User: What surface does this antibody Fv cover on its target, a Barwin domain-containing protein from Cryptococcaceae?

Target: MFTKAIFATLAALSVVSAAPSFEKRDDSQGTATYYTASGVGACGSTISDSDYIVAMNAAQYDSSVCNKQIWTWNAATQRLAFATVVDLCPSCSSGDLDLSTSLFSYLSDGNLDQGVFDVKWGFA

Starting Fv: VH: QVQLVQSGAEVKKPGSSVKVSCKASGYTFTDYHISWVRQAPGQGLEYLGIIDPHNGLTNYNEKFKGRVTITADKSTSTAYMELSSLRSEDTAVYYCARVAPDPEYDSFGMDVWGQGTMVTVSS VL: DVVMTQSPLSLPVTLGQPASISCRSSQSVLDSDGNTYLYWFQQRPGQSPRRLIYKVSNRVSGVPDRFSGSGSGTDFTLKISRVEAEDVGVYYCMQDYYLPLTFGQGTKLEIK

The predicted pose of the binder on its target:
Amino acid sequence: MFTKAIFATLAALSVVSAAPSFEKRDDSQGTATYYTASGVGACGSTISDSDYIVAMNAAQYDSSVCNKQIWTWNAATQRLAFATVVDLCPSCSSGDLDLSTSLFSYLSDGNLDQGVFDVKWGFA
Amino acid sequence: QVQLVQSGAEVKKPGSSVKVSCKASGYTFTDYHISWVRQAPGQGLEYLGIIDPHNGLTNYNEKFKGRVTITADKSTSTAYMELSSLRSEDTAVYYCARVAPDPEYDSFGMDVWGQGTMVTVSS
Amino acid sequence: DVVMTQSPLSLPVTLGQPASISCRSSQSVLDSDGNTYLYWFQQRPGQSPRRLIYKVSNRVSGVPDRFSGSGSGTDFTLKISRVEAEDVGVYYCMQDYYLPLTFGQGTKLEIK
Repeated sequence: MFTKAIFATLAALSVVSAAPSFEKRDDSQGTATYYTASGVGACGSTISDSDYIVAMNAAQYDSSVCNKQIWTWNAATQRLAFATVVDLCPSCSSGDLDLSTSLFSYLSDGNLDQGVFDVKWGFA
Repeated sequence: QVQLVQSGAEVKKPGSSVKVSCKASGYTFTDYHISWVRQAPGQGLEYLGIIDPHNGLTNYNEKFKGRVTITADKSTSTAYMELSSLRSEDTAVYYCARVAPDPEYDSFGMDVWGQGTMVTVSS
Repeated sequence: DVVMTQSPLSLPVTLGQPASISCRSSQSVLDSDGNTYLYWFQQRPGQSPRRLIYKVSNRVSGVPDRFSGSGSGTDFTLKISRVEAEDVGVYYCMQDYYLPLTFGQGTKLEIK
């Protein structure tokens, strides 16, 4: 029960961080889609489709982005909103976001039928 | 045309709170973020935080987290900044400024500023 | 926080002569997208600040040609080619790449 592997796991798996990263803009662009956000998201909190939240693409997701705010912008409607990263979209490509229905509806001027739009976004 | 008009000067005692208003006109209030910046007498500018008026989401400078609260009222196109537990070093002119993060053009940063609100904290 | 350091802090200038204001950031404010998020503001006496320059060298619409910005990395400069009476005021650099955004301490330009 007192193997070196157990102590090494407890003491040595502070992952050697890369140099501390400051919060920075890190602007991205891609395709926005929407989903009915419900249940418990990948970040571990209960989420609601009425909140301004996103599921982030797998290439840009890890637990360090959970609960961070992003700005999201649709150039076609010129609508801008803050949103919170709460979930993972495993099928999304790099740069893409899957939005709560409420956020998609706001950014698309109520046009859910378009299904997608080009989104720009970055950390707030 | 595009205008941010702030509430008038305030004199406050240490330990009290102040709430400054910022009324927007000449544009769609919910399309732009509002940030708050202060300037102590004879000093430079200091960032307090930002709000998305559409959904009420905020981000604060960590230095002020716990003392500053930024809100917005869509029905009156007005943003508010409240600073609590006031100290003499909080004496400053407080500004609101409009922000639109557009990565392509000169909409970056604080493009339109309010006239400022002097808050004096003295016993 | 990223520290923005301006020099000089006080800049008396003869009318019609050039002026130059230096700004240094404690870290690079260049993003991987190739943009450098460095801005210049002007605050005339008794007025709120106004934006002059965005992304190092781009003049905001309505800003006179005598204002120019330059620099890279951590070192930036605002130049006024021929100072006019209305240029009196305090000039601030600002970075908006790292959170929280931060300003320089200001450079007061006066006519001597």

Expert: The heavy chain covers a strand surface around Trp71, Leu80 and Phe82, while the light chain follows the loop from Phe22 to Asp27. All structures and binding effects here are computed, not measured. Binder residues carry H: or L:, target residues have no prefix, and numbering is sequential along each chain.

User: H:Pro101, in CDR-H3, rests against Leu80. Explain what H:P101Y does to binding.

Expert: It enhances predicted binding, and this mutant becomes the incumbent. The tyrosine meets Trp71, Trp73 and Lys120, hydrogen-bonding to the lysine. Its large ring probably reaches an aromatic patch that proline cannot.

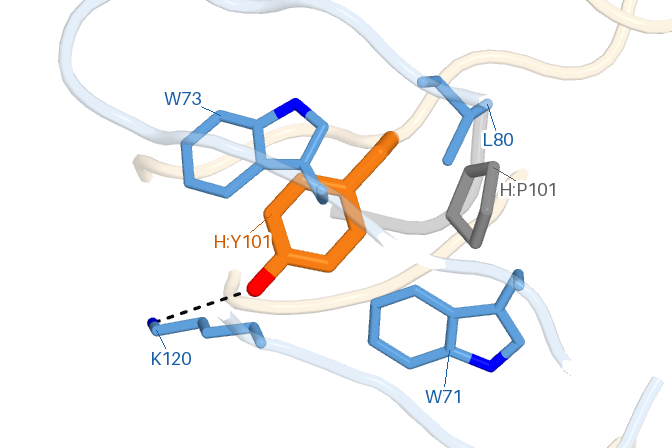
H:P101Y, with the old side chain gray, the new one orange, and target Trp71, Trp73, Leu80 and Lys120 blue. Here and below, any dashes link polar atoms that lie close in one sampled model; the text goes by what most predictions agree on, which may be fewer bonds.

User: H:Leu57 touches Phe82 and Ala83, H:Tyr101 covers that patch, and L:Tyr97 contacts Lys24 and the Arg25 backbone. Does binding get worse or better with H:L57Q, H:Y101P and L:Y97S?

Expert: Far worse, the prediction says, with no reliable binding arrangement. Undoing the heavy-chain tyrosine plausibly contributes, but the three effects cannot be separated.

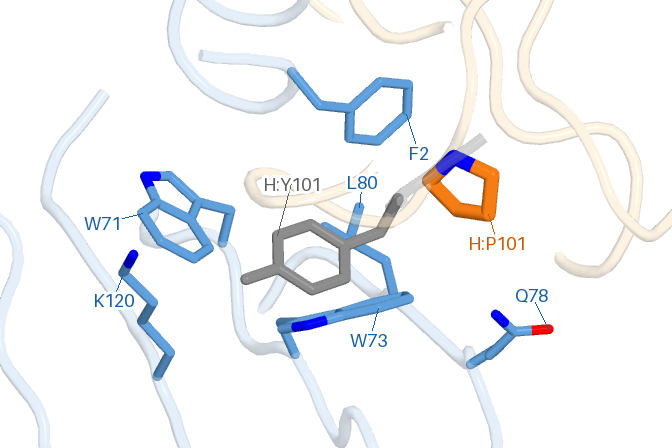
H:Y101P beside target Trp71, Trp73, Leu80 and Lys120.

User: Claim: L:Y97M alone, at that CDR-L3 contact with Lys24 and Arg25, beats the incumbent. Agree or disagree?

Expert: Disagree; it is predicted to bind far worse. Methionine keeps both contacts, although L:Leu99 loses touch with Phe123. The contacts do not explain so large a drop.

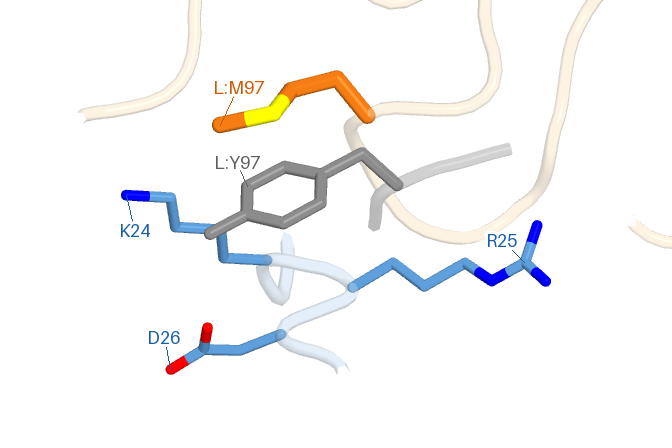
L:Y97M beside target Lys24, Arg25 and Asp26.

User: H:His33, in CDR-H1, lies against Leu80, Ala81 and Phe82. Is H:H33Y, together with L:Y97S beside Lys24, bad news for binding?

Expert: Yes, modelled binding is worse. The new tyrosine misses Ala81, and serine keeps the Arg25 backbone bond but leaves Lys24. L:Leu99 also loses packing against Glu23 and Phe123. These losses may outweigh a new hydrogen bond from L:Ser32 to Asp26, but neither mutation can be singled out.

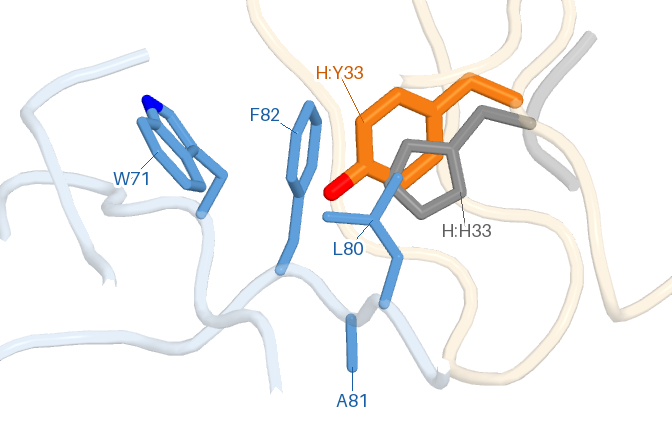
H:H33Y among target Trp71, Leu80, Ala81 and Phe82.

User: L:Gln27 grazes Phe22, L:Tyr97 adjoins Lys24 and Arg25, and L:Tyr98 contacts Phe22 and Lys24. Is binding lower or higher after L:Q27L, L:Y97D and L:Y98R?

Expert: Much lower, as computed, and no trustworthy complex emerges. Trading two aromatic rings for charges may remove packing along the target loop.

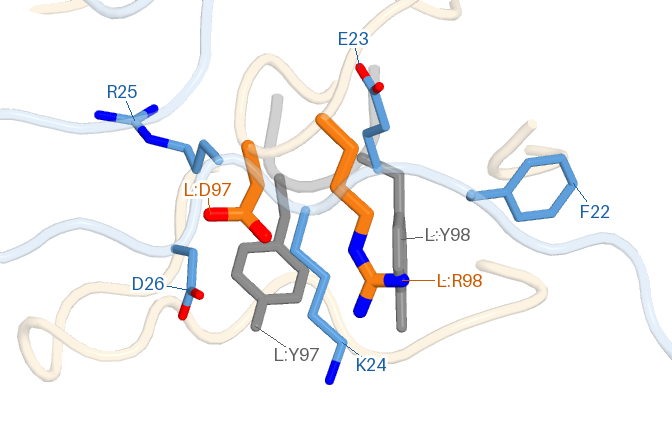
L:Y97D and L:Y98R overlaid on the incumbent's pose, along target Phe22 through Asp26.

User: H:Asp52, in CDR-H2, touches Phe82 and hydrogen-bonds to its backbone, while H:Asp106 forms a salt bridge with Lys120. Evaluate the effect of H:D52L with H:D106W on affinity.

Expert: Predicted affinity decreases sharply, and the binder's placement is uncertain. Neither hydrophobic replacement can reproduce its aspartate's polar interaction, which is a likely cause.

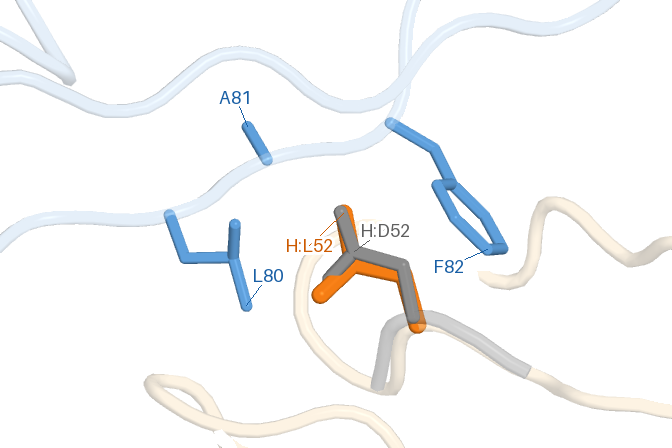
H:D52L overlaid on the incumbent's pose, near target Leu80, Ala81 and Phe82.

User: Explain what H:L57V does, where the CDR-H2 leucine leans on Phe82 and Ala83.

Expert: It severely impairs predicted binding, leaving no dependable pose. Valine is also hydrophobic, but shorter and branched nearer the backbone, so reach and shape seem to matter.

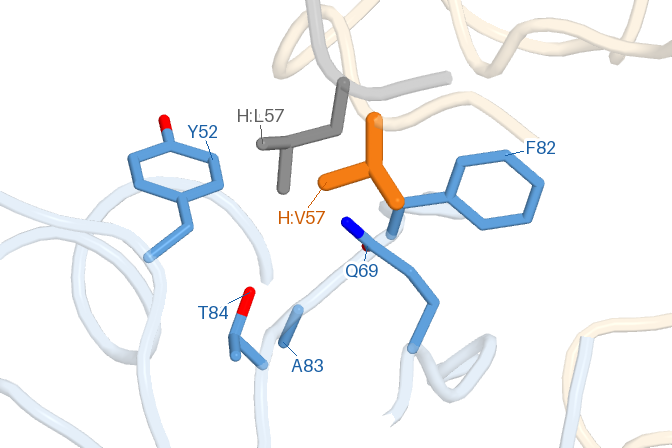
H:L57V overlaid on the incumbent's pose, near target Gln69, Phe82 and Ala83.

User: Also in CDR-H2, H:Ile50 touches Phe82, H:Asn55 meets Tyr52 and hydrogen-bonds to the Phe82 backbone, and H:Thr58 brushes Gln69. Does binding get worse or better with H:I50L, H:N55R and H:T58M?

Expert: Much worse, most likely, and the model gives no convincing complex. The altered shapes may disrupt a close fit around Phe82, though each mutation's share is unknown.

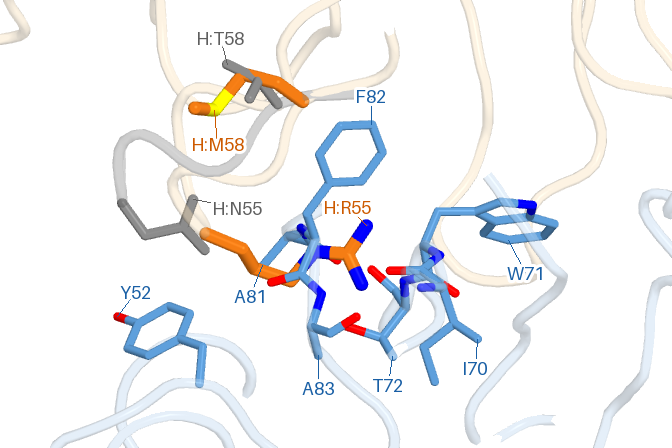
H:N55R and H:T58M overlaid on the incumbent's pose, near target Tyr52, Trp71 and Phe82.

User: Claim: H:D52H, replacing only the aspartate bonded to the Phe82 backbone, makes a better binder. Agree or disagree?

Expert: Disagree; it is expected to bind far worse, and its position on the target is unresolved. A bulkier, mostly neutral ring probably fits poorly where a small carboxylate accepts a hydrogen bond.

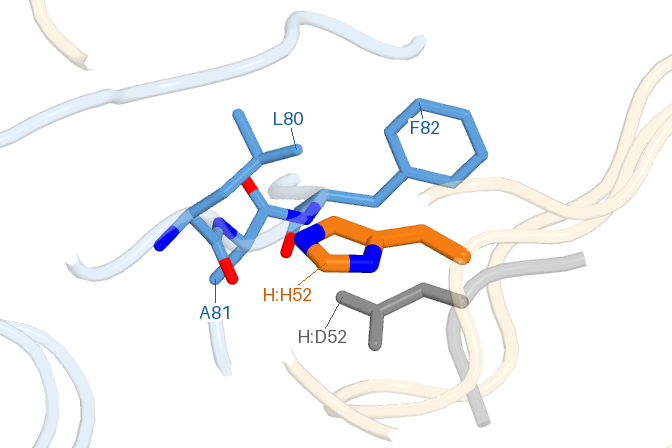
H:D52H overlaid on the incumbent's pose, near target Leu80, Ala81 and Phe82.

User: H:Asn55 engages Tyr52 and the Phe82 backbone, and L:Tyr98 lies against Phe22 and Lys24. Is H:N55Q with L:Y98K bad news?

Expert: Yes, very bad news for predicted binding, with no reliable pose to inspect. Glutamine's extra carbon could misplace the amide, lysine could be repelled by Lys24, or both.

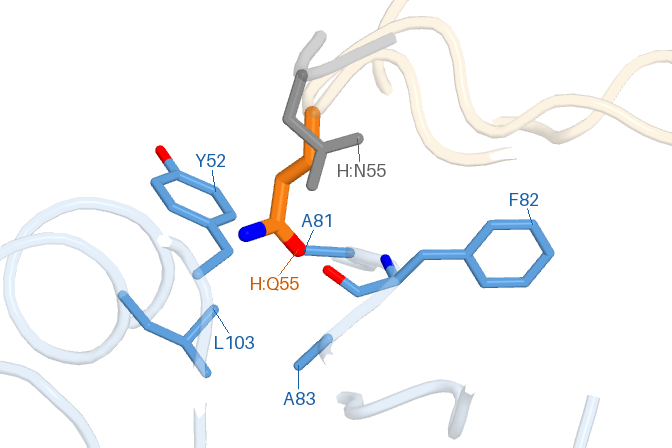
H:N55Q overlaid on the incumbent's pose, near target Tyr52, Phe82 and Ala83.

User: H:Ser107, in CDR-H3, scarcely reaches Arg25. L:Leu99 contacts Glu23, Phe123 and Ala124, sharing a backbone hydrogen bond with Glu23. Is binding lower or higher after H:S107D and L:L99K?

Expert: Far higher in the prediction, making this mutant the incumbent. H:Asp107 forms a salt bridge with Arg25, which also gains a hydrogen bond from L:Tyr39. L:Lys99 retains the Glu23 and Ala124 contacts and hydrogen-bonds to the Phe123 backbone. Better polar pairing probably explains the gain, which belongs to the mutations jointly.

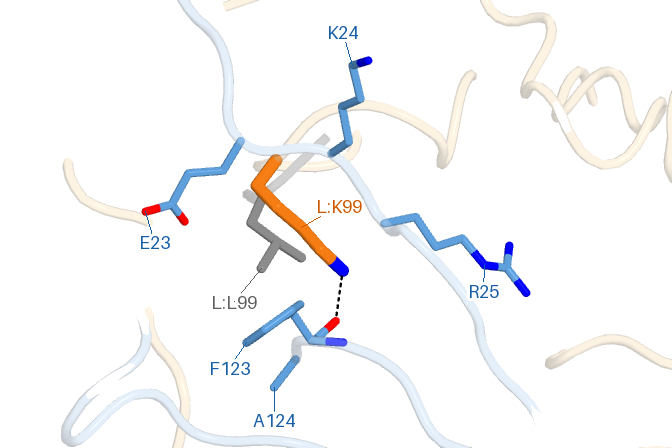
L:L99K beside target Glu23, Phe123 and Ala124.

User: H:Asp52 still bonds to the Phe82 backbone in this incumbent. Evaluate the effect of H:D52Q on affinity.

Expert: Computed affinity decreases greatly. Glutamine keeps that bond and adds contact with Ala81. Despite gains elsewhere, however, H:Asn55 loses its bond to Phe82, and Arg25 loses its links to H:Asp107 and L:Tyr39. The longer side chain may shift how the binder sits.

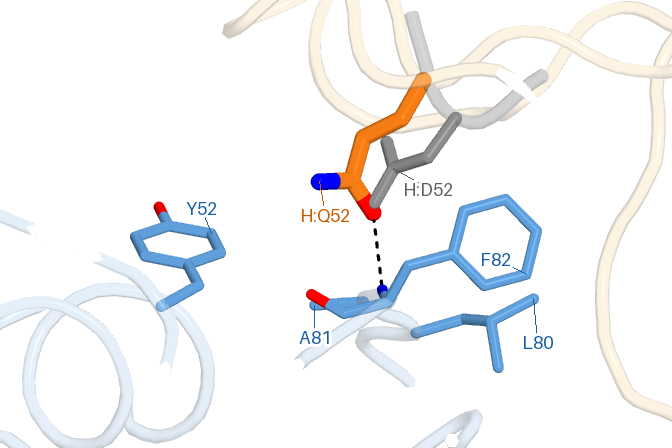
H:D52Q among target Tyr52, Leu80, Ala81 and Phe82.

User: H:His54, in CDR-H2, touches Tyr52 and Tyr106, hydrogen-bonding to the former, and L:Tyr98 covers Phe22 and Lys24. Explain what H:H54Y with L:Y98W does.

Expert: It leaves predicted binding about unchanged, so the incumbent stays. Both new rings preserve the packing; the Tyr52 hydrogen bond disappears, while tryptophan adds contact with Glu23. Both swaps may be tolerated, or their effects may cancel.

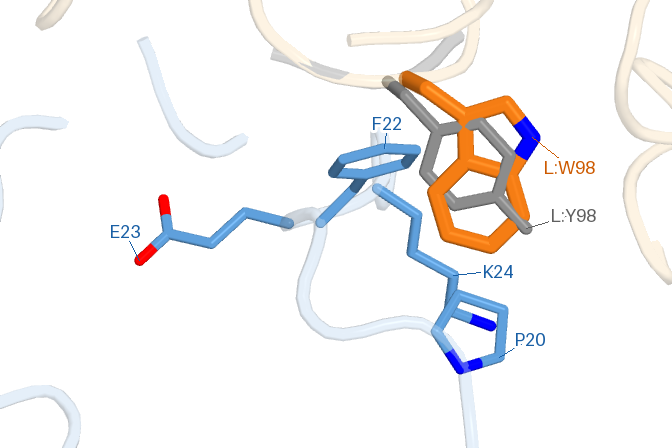
L:Y98W beside target Phe22, Glu23 and Lys24.

User: H:His33 now contacts Leu80 and Phe82, H:Thr58 skims Gln69 and Phe82, and L:Tyr97 meets Lys24 and the Arg25 backbone. Does binding get worse or better with H:H33F, H:T58A and L:Y97L?

Expert: Better, by prediction, and all three are kept. H:Phe33 adds Trp71 and Ala81, the H:Ala58 backbone hydrogen-bonds to Gln69, and L:Leu97 preserves the tyrosine's contacts. L:Asp31 gains a salt bridge to Lys24, while H:Tyr101 loses its Lys120 packing and L:Tyr39 its Arg25 bond. Phenylalanine plausibly suits the hydrophobic patch, but its contribution is not isolated.

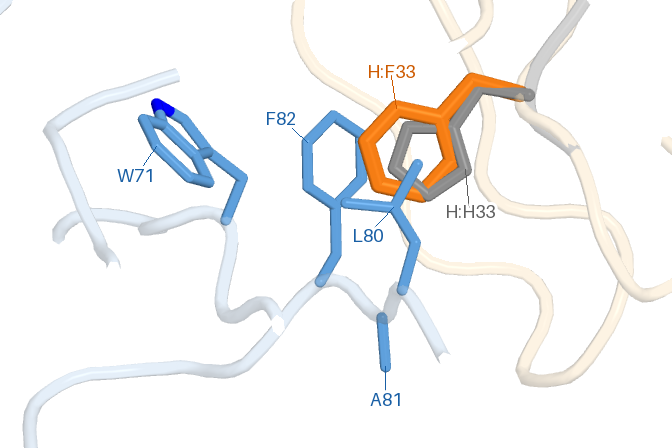
H:H33F among target Trp71, Leu80, Ala81 and Phe82.

User: Which design ranks highest overall?

Expert: The one carrying H:H33F, H:T58A, H:P101Y, H:S107D, L:Y97L and L:L99K, which is predicted to bind far better than the start.

Its sequence: VH: QVQLVQSGAEVKKPGSSVKVSCKASGYTFTDYFISWVRQAPGQGLEYLGIIDPHNGLANYNEKFKGRVTITADKSTSTAYMELSSLRSEDTAVYYCARVAYDPEYDDFGMDVWGQGTMVTVSS VL: DVVMTQSPLSLPVTLGQPASISCRSSQSVLDSDGNTYLYWFQQRPGQSPRRLIYKVSNRVSGVPDRFSGSGSGTDFTLKISRVEAEDVGVYYCMQDLYKPLTFGQGTKLEIK

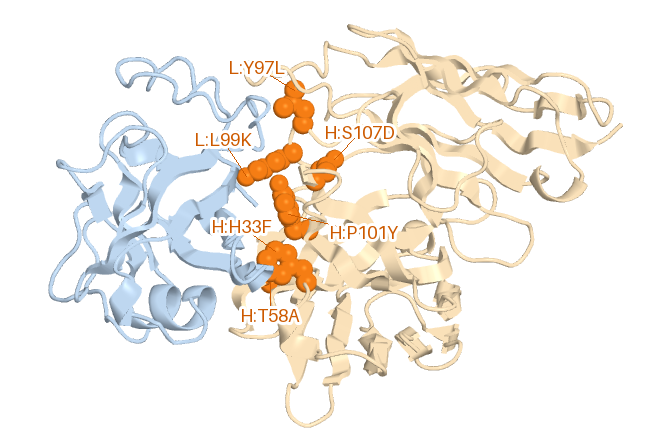
The final complex, with the target pale blue, the binder pale orange and side chains that differ from the start as orange spheres.

User: What does this target want from a binder?

Expert: On the strands, the predictions favor aromatic packing: H:Tyr101 against Trp71 and Trp73 and, less certainly, H:Phe33 over Leu80 and Phe82. Around Phe82 they favor the hydrophobic reach of H:Leu57 and a compact hydrogen-bond acceptor, H:Asp52. H:Ile50 and H:Asn55 also look worth keeping, although they change only in combinations.

Elsewhere they favor acidic partners for basic residues, H:Asp106 for Lys120 and H:Asp107 with L:Asp96 for Arg25, alongside L:Lys99 bonding to the target's C-terminal backbone. They lean toward a ring at L:98 over Phe22. L:97 follows no simple rule, since leucine appears in the best design while methionine alone fares badly.

They argue against enlarging H:Asp52, shortening H:Leu57 to valine and, on the evidence of combined mutations only, putting a positive charge at L:98 beside Lys24.